Interviewer: What is the target, and where does the binder sit?

Designer: It is a metal-sensing transcriptional repressor from an unclassified Mesorhizobium. The site is a mostly helical surface with an adjoining loop. All structures and binding effects here are model predictions, not experimental findings.

Interviewer: The target sequence is: MELSNNHRPFAEKGLIADLHATALKISQMTSRCMAEGELSEDALCVVSKLGQRANYAIEAIREAHQRD

The starting minibinder, 93 residues long, is: SEEELEELAEAEEEAKEKGEELAEEMIEAKENGESMSEVLEEYQEYLKEKQEQMSTIALLIFQINVHQRLLSKLVESGKLPVSSSQTFSDALN

Here is the predicted structure of the unmutated complex.
């Protein structure tokens, strides 16, 4: 993967947008789960995938930092 | 920077601890017939304070991990049932 075409601010901007969407989605799902008193099968799967997306963003930031 | 990486790691670890704390509070609330949603409201006020202490990325990572750990602990405790097909039951084995 080649990130040399971006400033650190640009790469960070894309990761921030991804994290923001993830945080919003998981917060909405948490609120729904609290109101319903249970977690649906689909919601559990989405929560797991959102966690994986957050971990990917963290790893991408670490990789970009190591290249500096 | 090393400081940025340390901030992210601290945010992740602190979020996991907070998620477990919220889960314990929600379990107690449910056992007492009280609202789990009120615990979330208290968390939102706490989050406003964290917003002043963290970078944007660290805060987002914190939020995601808090929710993920909270839901995971509630499922593990049996207090937030998974309304699921047998597929989820198999996946949790």

The first trial changes the binder's S to D at position 1, A to E at position 11 and Q to E at position 68. S1 and Q68 graze target H65 and G51, respectively, and A11 has no stable contact. Would dropping this variant mean missing a better binder?

Designer: No, drop it; predicted binding declines. It cannot be placed reliably, so contacts don't explain why.

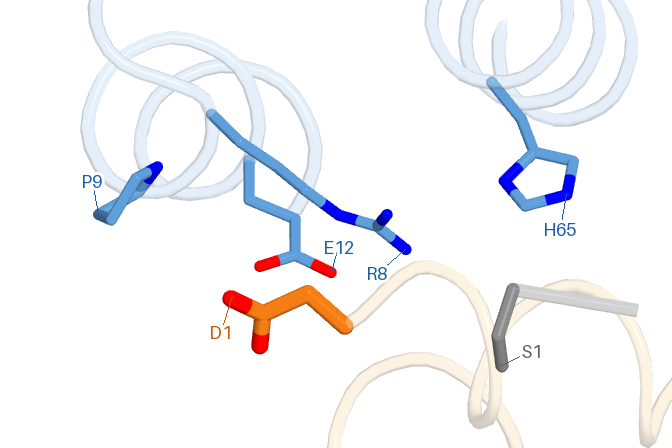
S to D at position 1, overlaid on the earlier pose, with the old side chain gray, the new one orange and target R8, P9, E12 and H65 blue. These views use one predicted model apiece and draw its polar contacts as dashes; a bond that most other predictions lack is treated as absent in the text.

Interviewer: Evaluate E to D at position 12, in the first helix, where the glutamate brushes target I58 and R62.

Designer: It probably outperforms the start and becomes the running best. D12 has no lasting contact, but binder L5, Q68 and L71 gain contacts with target I61, V47 and T30, respectively, so the benefit may be indirect.

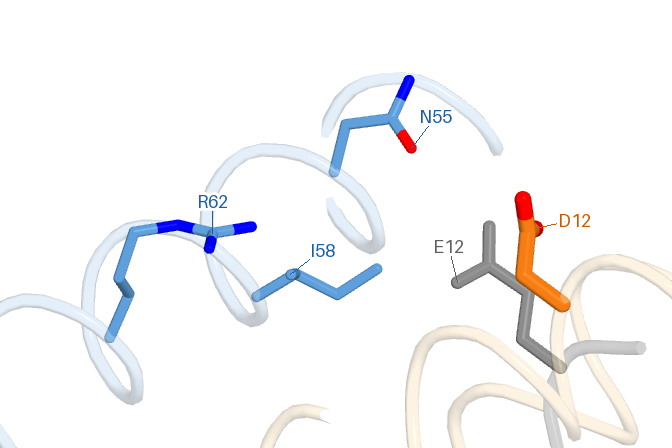
E to D at position 12, with target N55, I58 and R62.

Interviewer: Take I to A at position 57 and V to I at position 82. I57 rests on target I16 and I61, and V82 on target E41. Does the variant outperform the running best?

Designer: No, it is predicted to underperform badly, with no reliable placement. Alanine may leave a hydrophobic gap, though neither change is isolated.

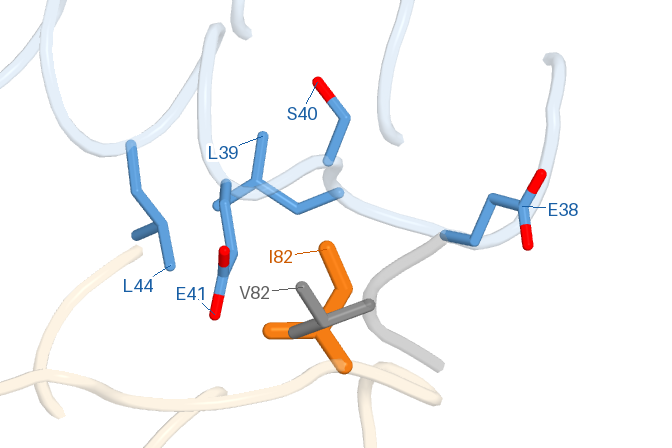
V to I at position 82, with target L39, E41 and L44.

Interviewer: Tell me whether binding responds to Q to K at position 44, Q to T at position 63 and N to L at position 65. Of the old residues, only N65 reaches the target, grazing its A54.

Designer: It seems to: predicted binding improves, and all three carry forward. L65 settles against target A54, T63 skims target A23 and S27, and K44 has no stable contact. Leucine plausibly suits alanine's nonpolar surface, but the credit belongs to the set.

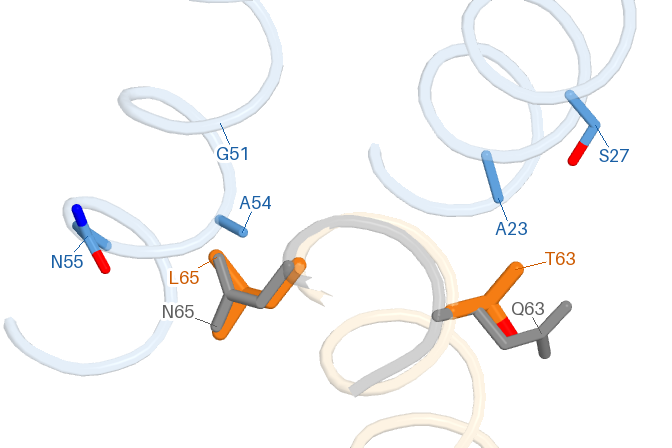
N to L at position 65 and Q to T at position 63, with target A23, S27 and A54.

Interviewer: Binder I57 touches target I16, and binder L60 touches target L19 and H20. Up, down or flat after I to K at position 57 and L to I at position 60?

Designer: Sharply down, in the prediction. No dependable pose emerges. A charge against a hydrophobic patch could be costly, as could isoleucine's different branching.

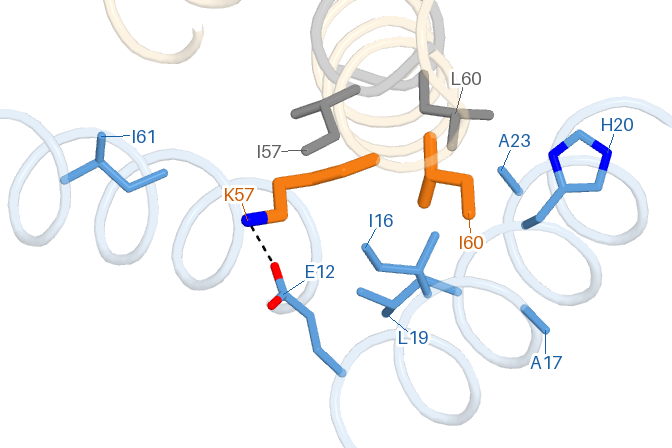
L to I at position 60 and I to K at position 57, with target I16, L19 and H20.

Interviewer: Next come E to S at position 2, L to N at position 80 and S to D at position 85. Only L80, in a loop, has steady contacts, with target C33, G37, E38 and L39. Would I miss a better binder by dropping this?

Designer: No; predicted binding falls steeply, and placement is uncertain. Polar asparagine may be a poor substitute for leucine's packing.

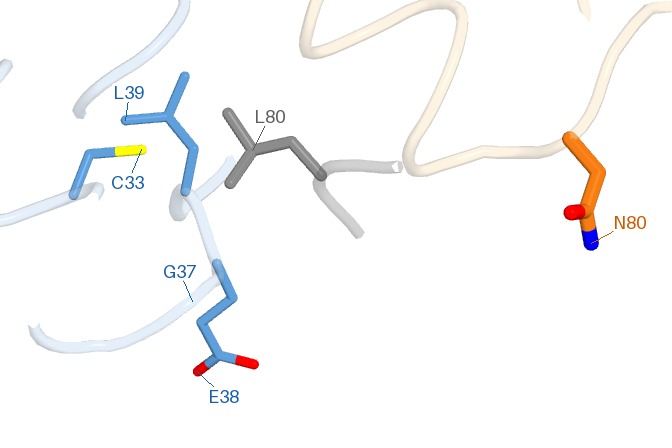
L to N at position 80, overlaid on the earlier pose, with target C33, G37, E38 and L39.

Interviewer: Evaluate L to I at position 80 alone, starting from those same contacts.

Designer: It probably underperforms the running best. I80 keeps target G37 and E38 but loses C33 and L39, and binder H67 loses a hydrogen bond to target S27. Branching nearer the backbone seems to fit less well in this design.

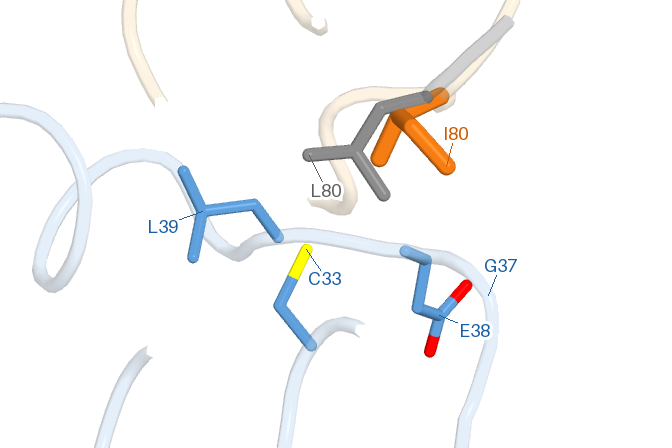
L to I at position 80, with target C33, G37, E38 and L39.

Interviewer: Binder L8 lies against target I61, while binder F88 has no stable contact. Is it correct that L to R at position 8 with F to L at position 88 outperforms the running best?

Designer: No, it is predicted to do far worse. The pose shifts, R8 sits beside target R62, and binder L5 loses target I61 and R62. Repulsion between the arginines may outweigh new polar contacts elsewhere.

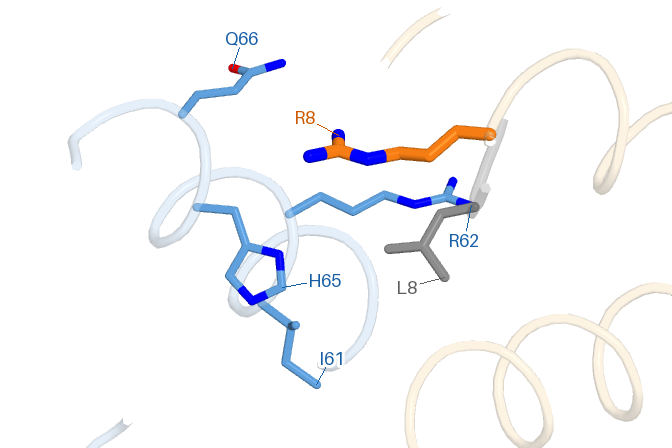
L to R at position 8, with target I61, R62 and H65.

Interviewer: Do L to M at position 60, I to V at position 64 and F to Y at position 88 affect binding? L60 meets target L19 and H20, I64 meets target L19, T22, A23 and A54, and F88 has no steady partner.

Designer: They seem to: predicted binding weakens greatly, with no trustworthy pose. Smaller valine may underfill the space between target helices, though the other changes could contribute.

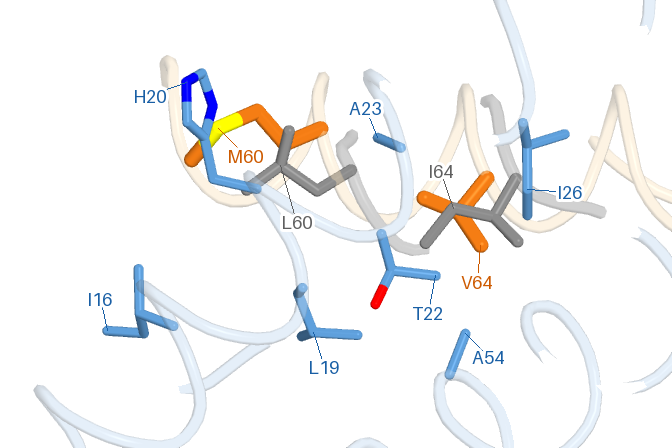
I to V at position 64 and L to M at position 60, with target L19, H20, A23 and A54.

Interviewer: Binder E4 now touches target H65, and binder D12 touches target I58. Up, down or flat after E to F at position 4 and D to E at position 12?

Designer: Up, as predicted binding goes, and both carry forward. F4 lies against target I61, while E12 keeps target I58. Added hydrophobic contact is a plausible reason, since glutamate at position 12 fares worse than aspartate in the starting design.

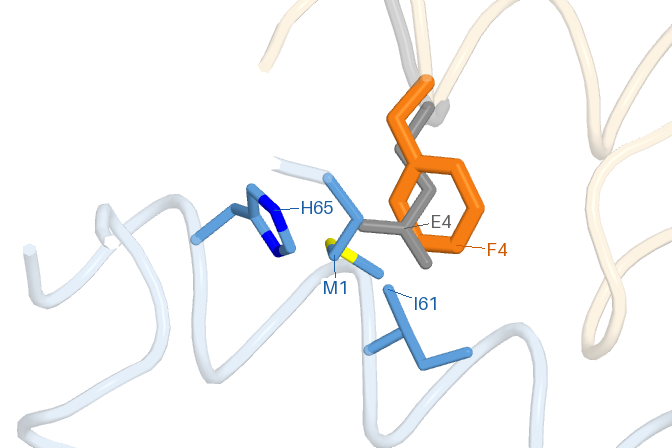
E to F at position 4, with target M1, I61 and H65.

Interviewer: Consider F to R at position 4, P to D at position 81 and S to N at position 83. F4 touches target I61, P81 touches target G37 and E38, and both P81 and S83 form backbone hydrogen bonds with target L39. Would dropping this lose a better binder?

Designer: No, drop it; predicted binding declines sharply, and the pose is unresolved. Losing the aromatic contact or putting an acid near target E38 might be responsible.

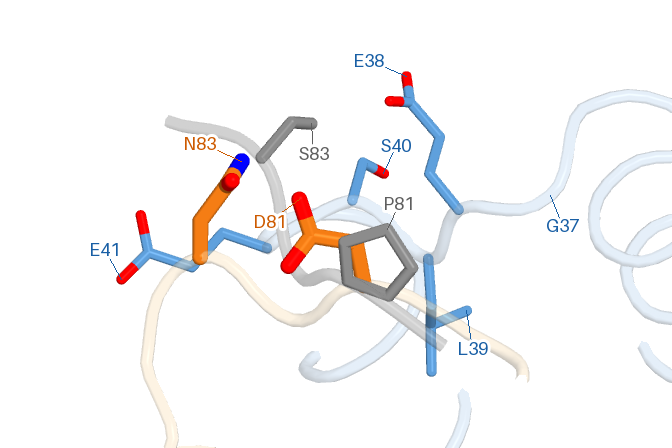
P to D at position 81 and S to N at position 83, with target E38, L39 and E41.

Interviewer: Evaluate L to R at position 65 with L to I at position 80. L65 rests on target A54, and L80 on target C33, G37, E38 and L39.

Designer: The pair probably outperforms the running best, and both are kept. R65 hydrogen-bonds to target N55, I80 touches target E38 and L39, and binder K30 gains a hydrogen bond to target G37's backbone. Since I80 alone fares worse earlier, arginine may supply the gain, though the surrounding design also differs.

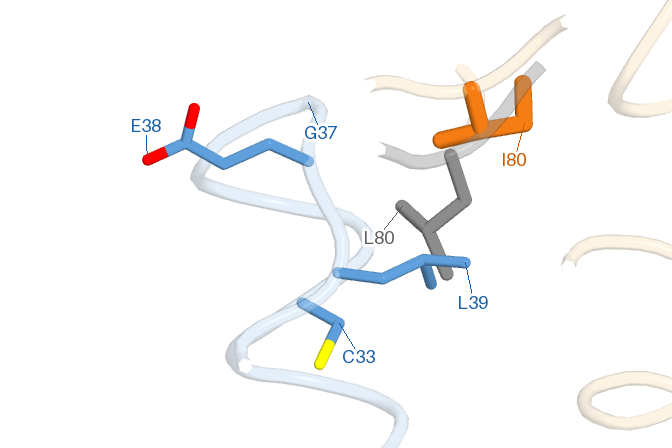
L to I at position 80, with target C33, G37, E38 and L39.

Interviewer: Now F to M at position 4, L to F at position 40 and I to E at position 80. F4 meets target I61 and H65; L40, in the second helix, meets target T30, S31 and M34; I80 meets target E38 and L39. Does this outperform the running best?

Designer: No, it is predicted to fall far short. M4 retains only target H65, F40 only target T30, and E80 has no lasting contact. Lost packing at any of these could explain it.

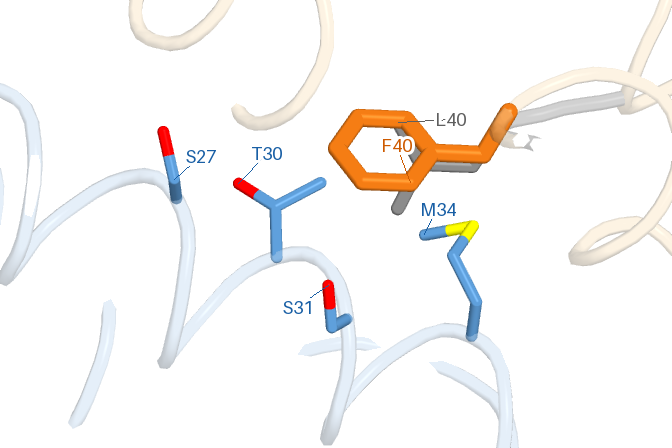
L to F at position 40, with target S27, T30, S31 and M34.

Interviewer: Tell me whether L to K at position 60 and P to D at position 81 affect binding. L60 touches target L19 and H20; P81 touches target E38 and pairs with target L39's backbone.

Designer: They seem to: modelled binding is much weaker. K60 hydrogen-bonds to target H20 but loses target L19. D81 keeps the backbone bond but sits near negatively charged target E38. Lost hydrophobic contact and repulsion are both plausible costs.

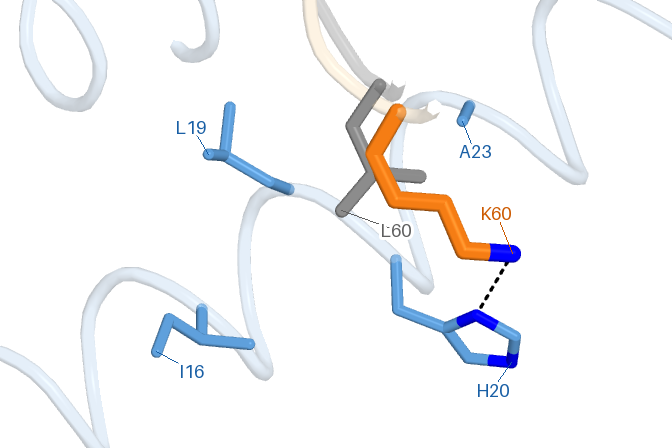
L to K at position 60, with target I16, L19, H20 and A23.

Interviewer: Take M to L at position 36, I to F at position 61 and H to Y at position 67. M36 touches target M34 and G37, binder I61 touches target I58, and H67 touches target I26, S27 and T30. Up, down or flat?

Designer: Far down, by prediction. Larger rings may crowd the third helix's binding face, but without a reliable pose that is speculation.

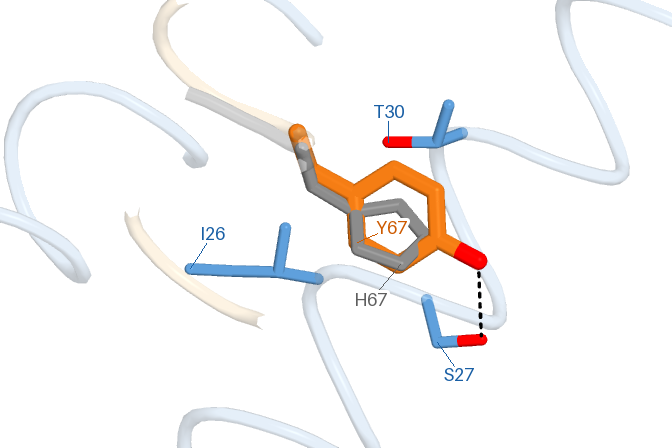
H to Y at position 67, with target I26, S27 and T30.

Interviewer: Next are K to Y at position 30, I to W at position 61 and I to H at position 80. K30 bonds to target G37's backbone, binder I61 meets target I58, and I80 meets target E38 and L39. Would dropping this mean missing a better binder?

Designer: No; predicted binding declines greatly. W61 and H80 gain contacts, but the pose shifts, Y30 loses the hydrogen bond, and binder M36 and S37 lose their hold on target M34, A35 and G37. The added bulk may displace neighboring contacts.

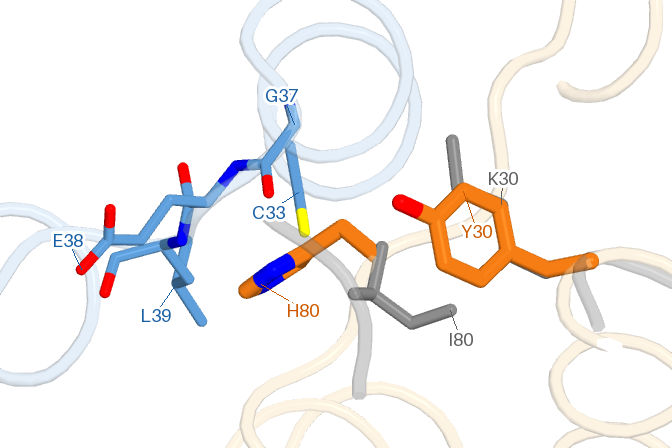
I to H at position 80 and K to Y at position 30, with the old binder overlaid on the new pose beside target C33, G37, E38 and L39.

Interviewer: Evaluate L to Y at position 8 with R to E at position 65. L8 grazes target R62, and R65 hydrogen-bonds to target N55.

Designer: It probably underperforms the running best by a wide margin. Y8 hydrogen-bonds to target H65, but E65 has no stable partner, binder F4 loses target I61, and binder L40 loses target T30. Those losses may outweigh the new bond.

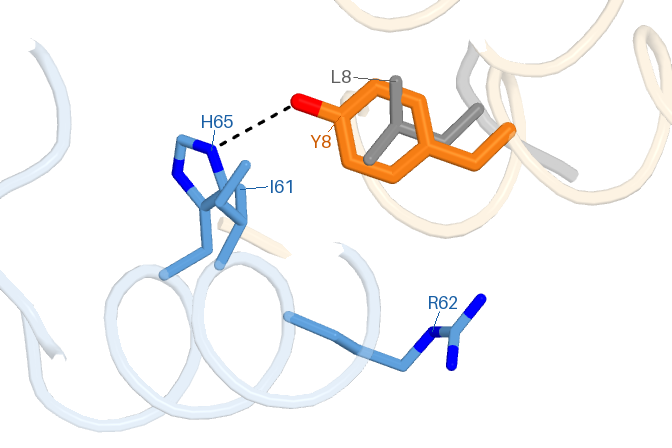
L to Y at position 8, with target I61, R62 and H65.

Interviewer: Which design is best overall?

Designer: The one carrying F4, K44, T63, R65 and I80, with position 12 back to glutamate. It is predicted to bind far better than the start, with a confidently modelled interface.

Its sequence is: SEEFLEELAEAEEEAKEKGEELAEEMIEAKENGESMSEVLEEYKEYLKEKQEQMSTIALLIFTIRVHQRLLSKLVESGKIPVSSSQTFSDALN

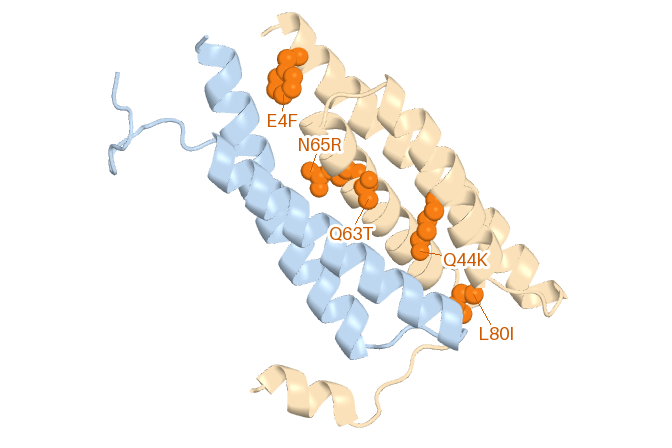
The final complex, with the target pale blue, the binder pale orange and side chains that differ from the start as orange spheres.

Interviewer: What does this target want from a binder?

Designer: The predictions favor a third helix with aliphatic I57, L60, I61 and I64 against the target's I16, L19, A23, A54, I58 and I61. Alongside them, binder H67 fits against target I26, S27 and T30, and a long hydrogen-bond donor, R65, reaches target N55.

On one flank, they favor hydrophobic binder F4 and L5 near target I61, R62 and H65, with binder E12 forming a salt bridge to target R62. On the other, binder M26, M36 and L40 gather around target M34. In the binder's loop, they favor leucine or isoleucine at position 80, depending on context, and backbone bonds from P81 and S83 to target L39.

Most changes come in groups, so individual rules are tentative. Still, the predictions argue against charge at binder positions 4, 57 and 60, smaller side chains at 57 and 64, larger rings at 40, 61 and 67, and polar residues at 80. They also disfavor placing like charges beside target E38 or R62.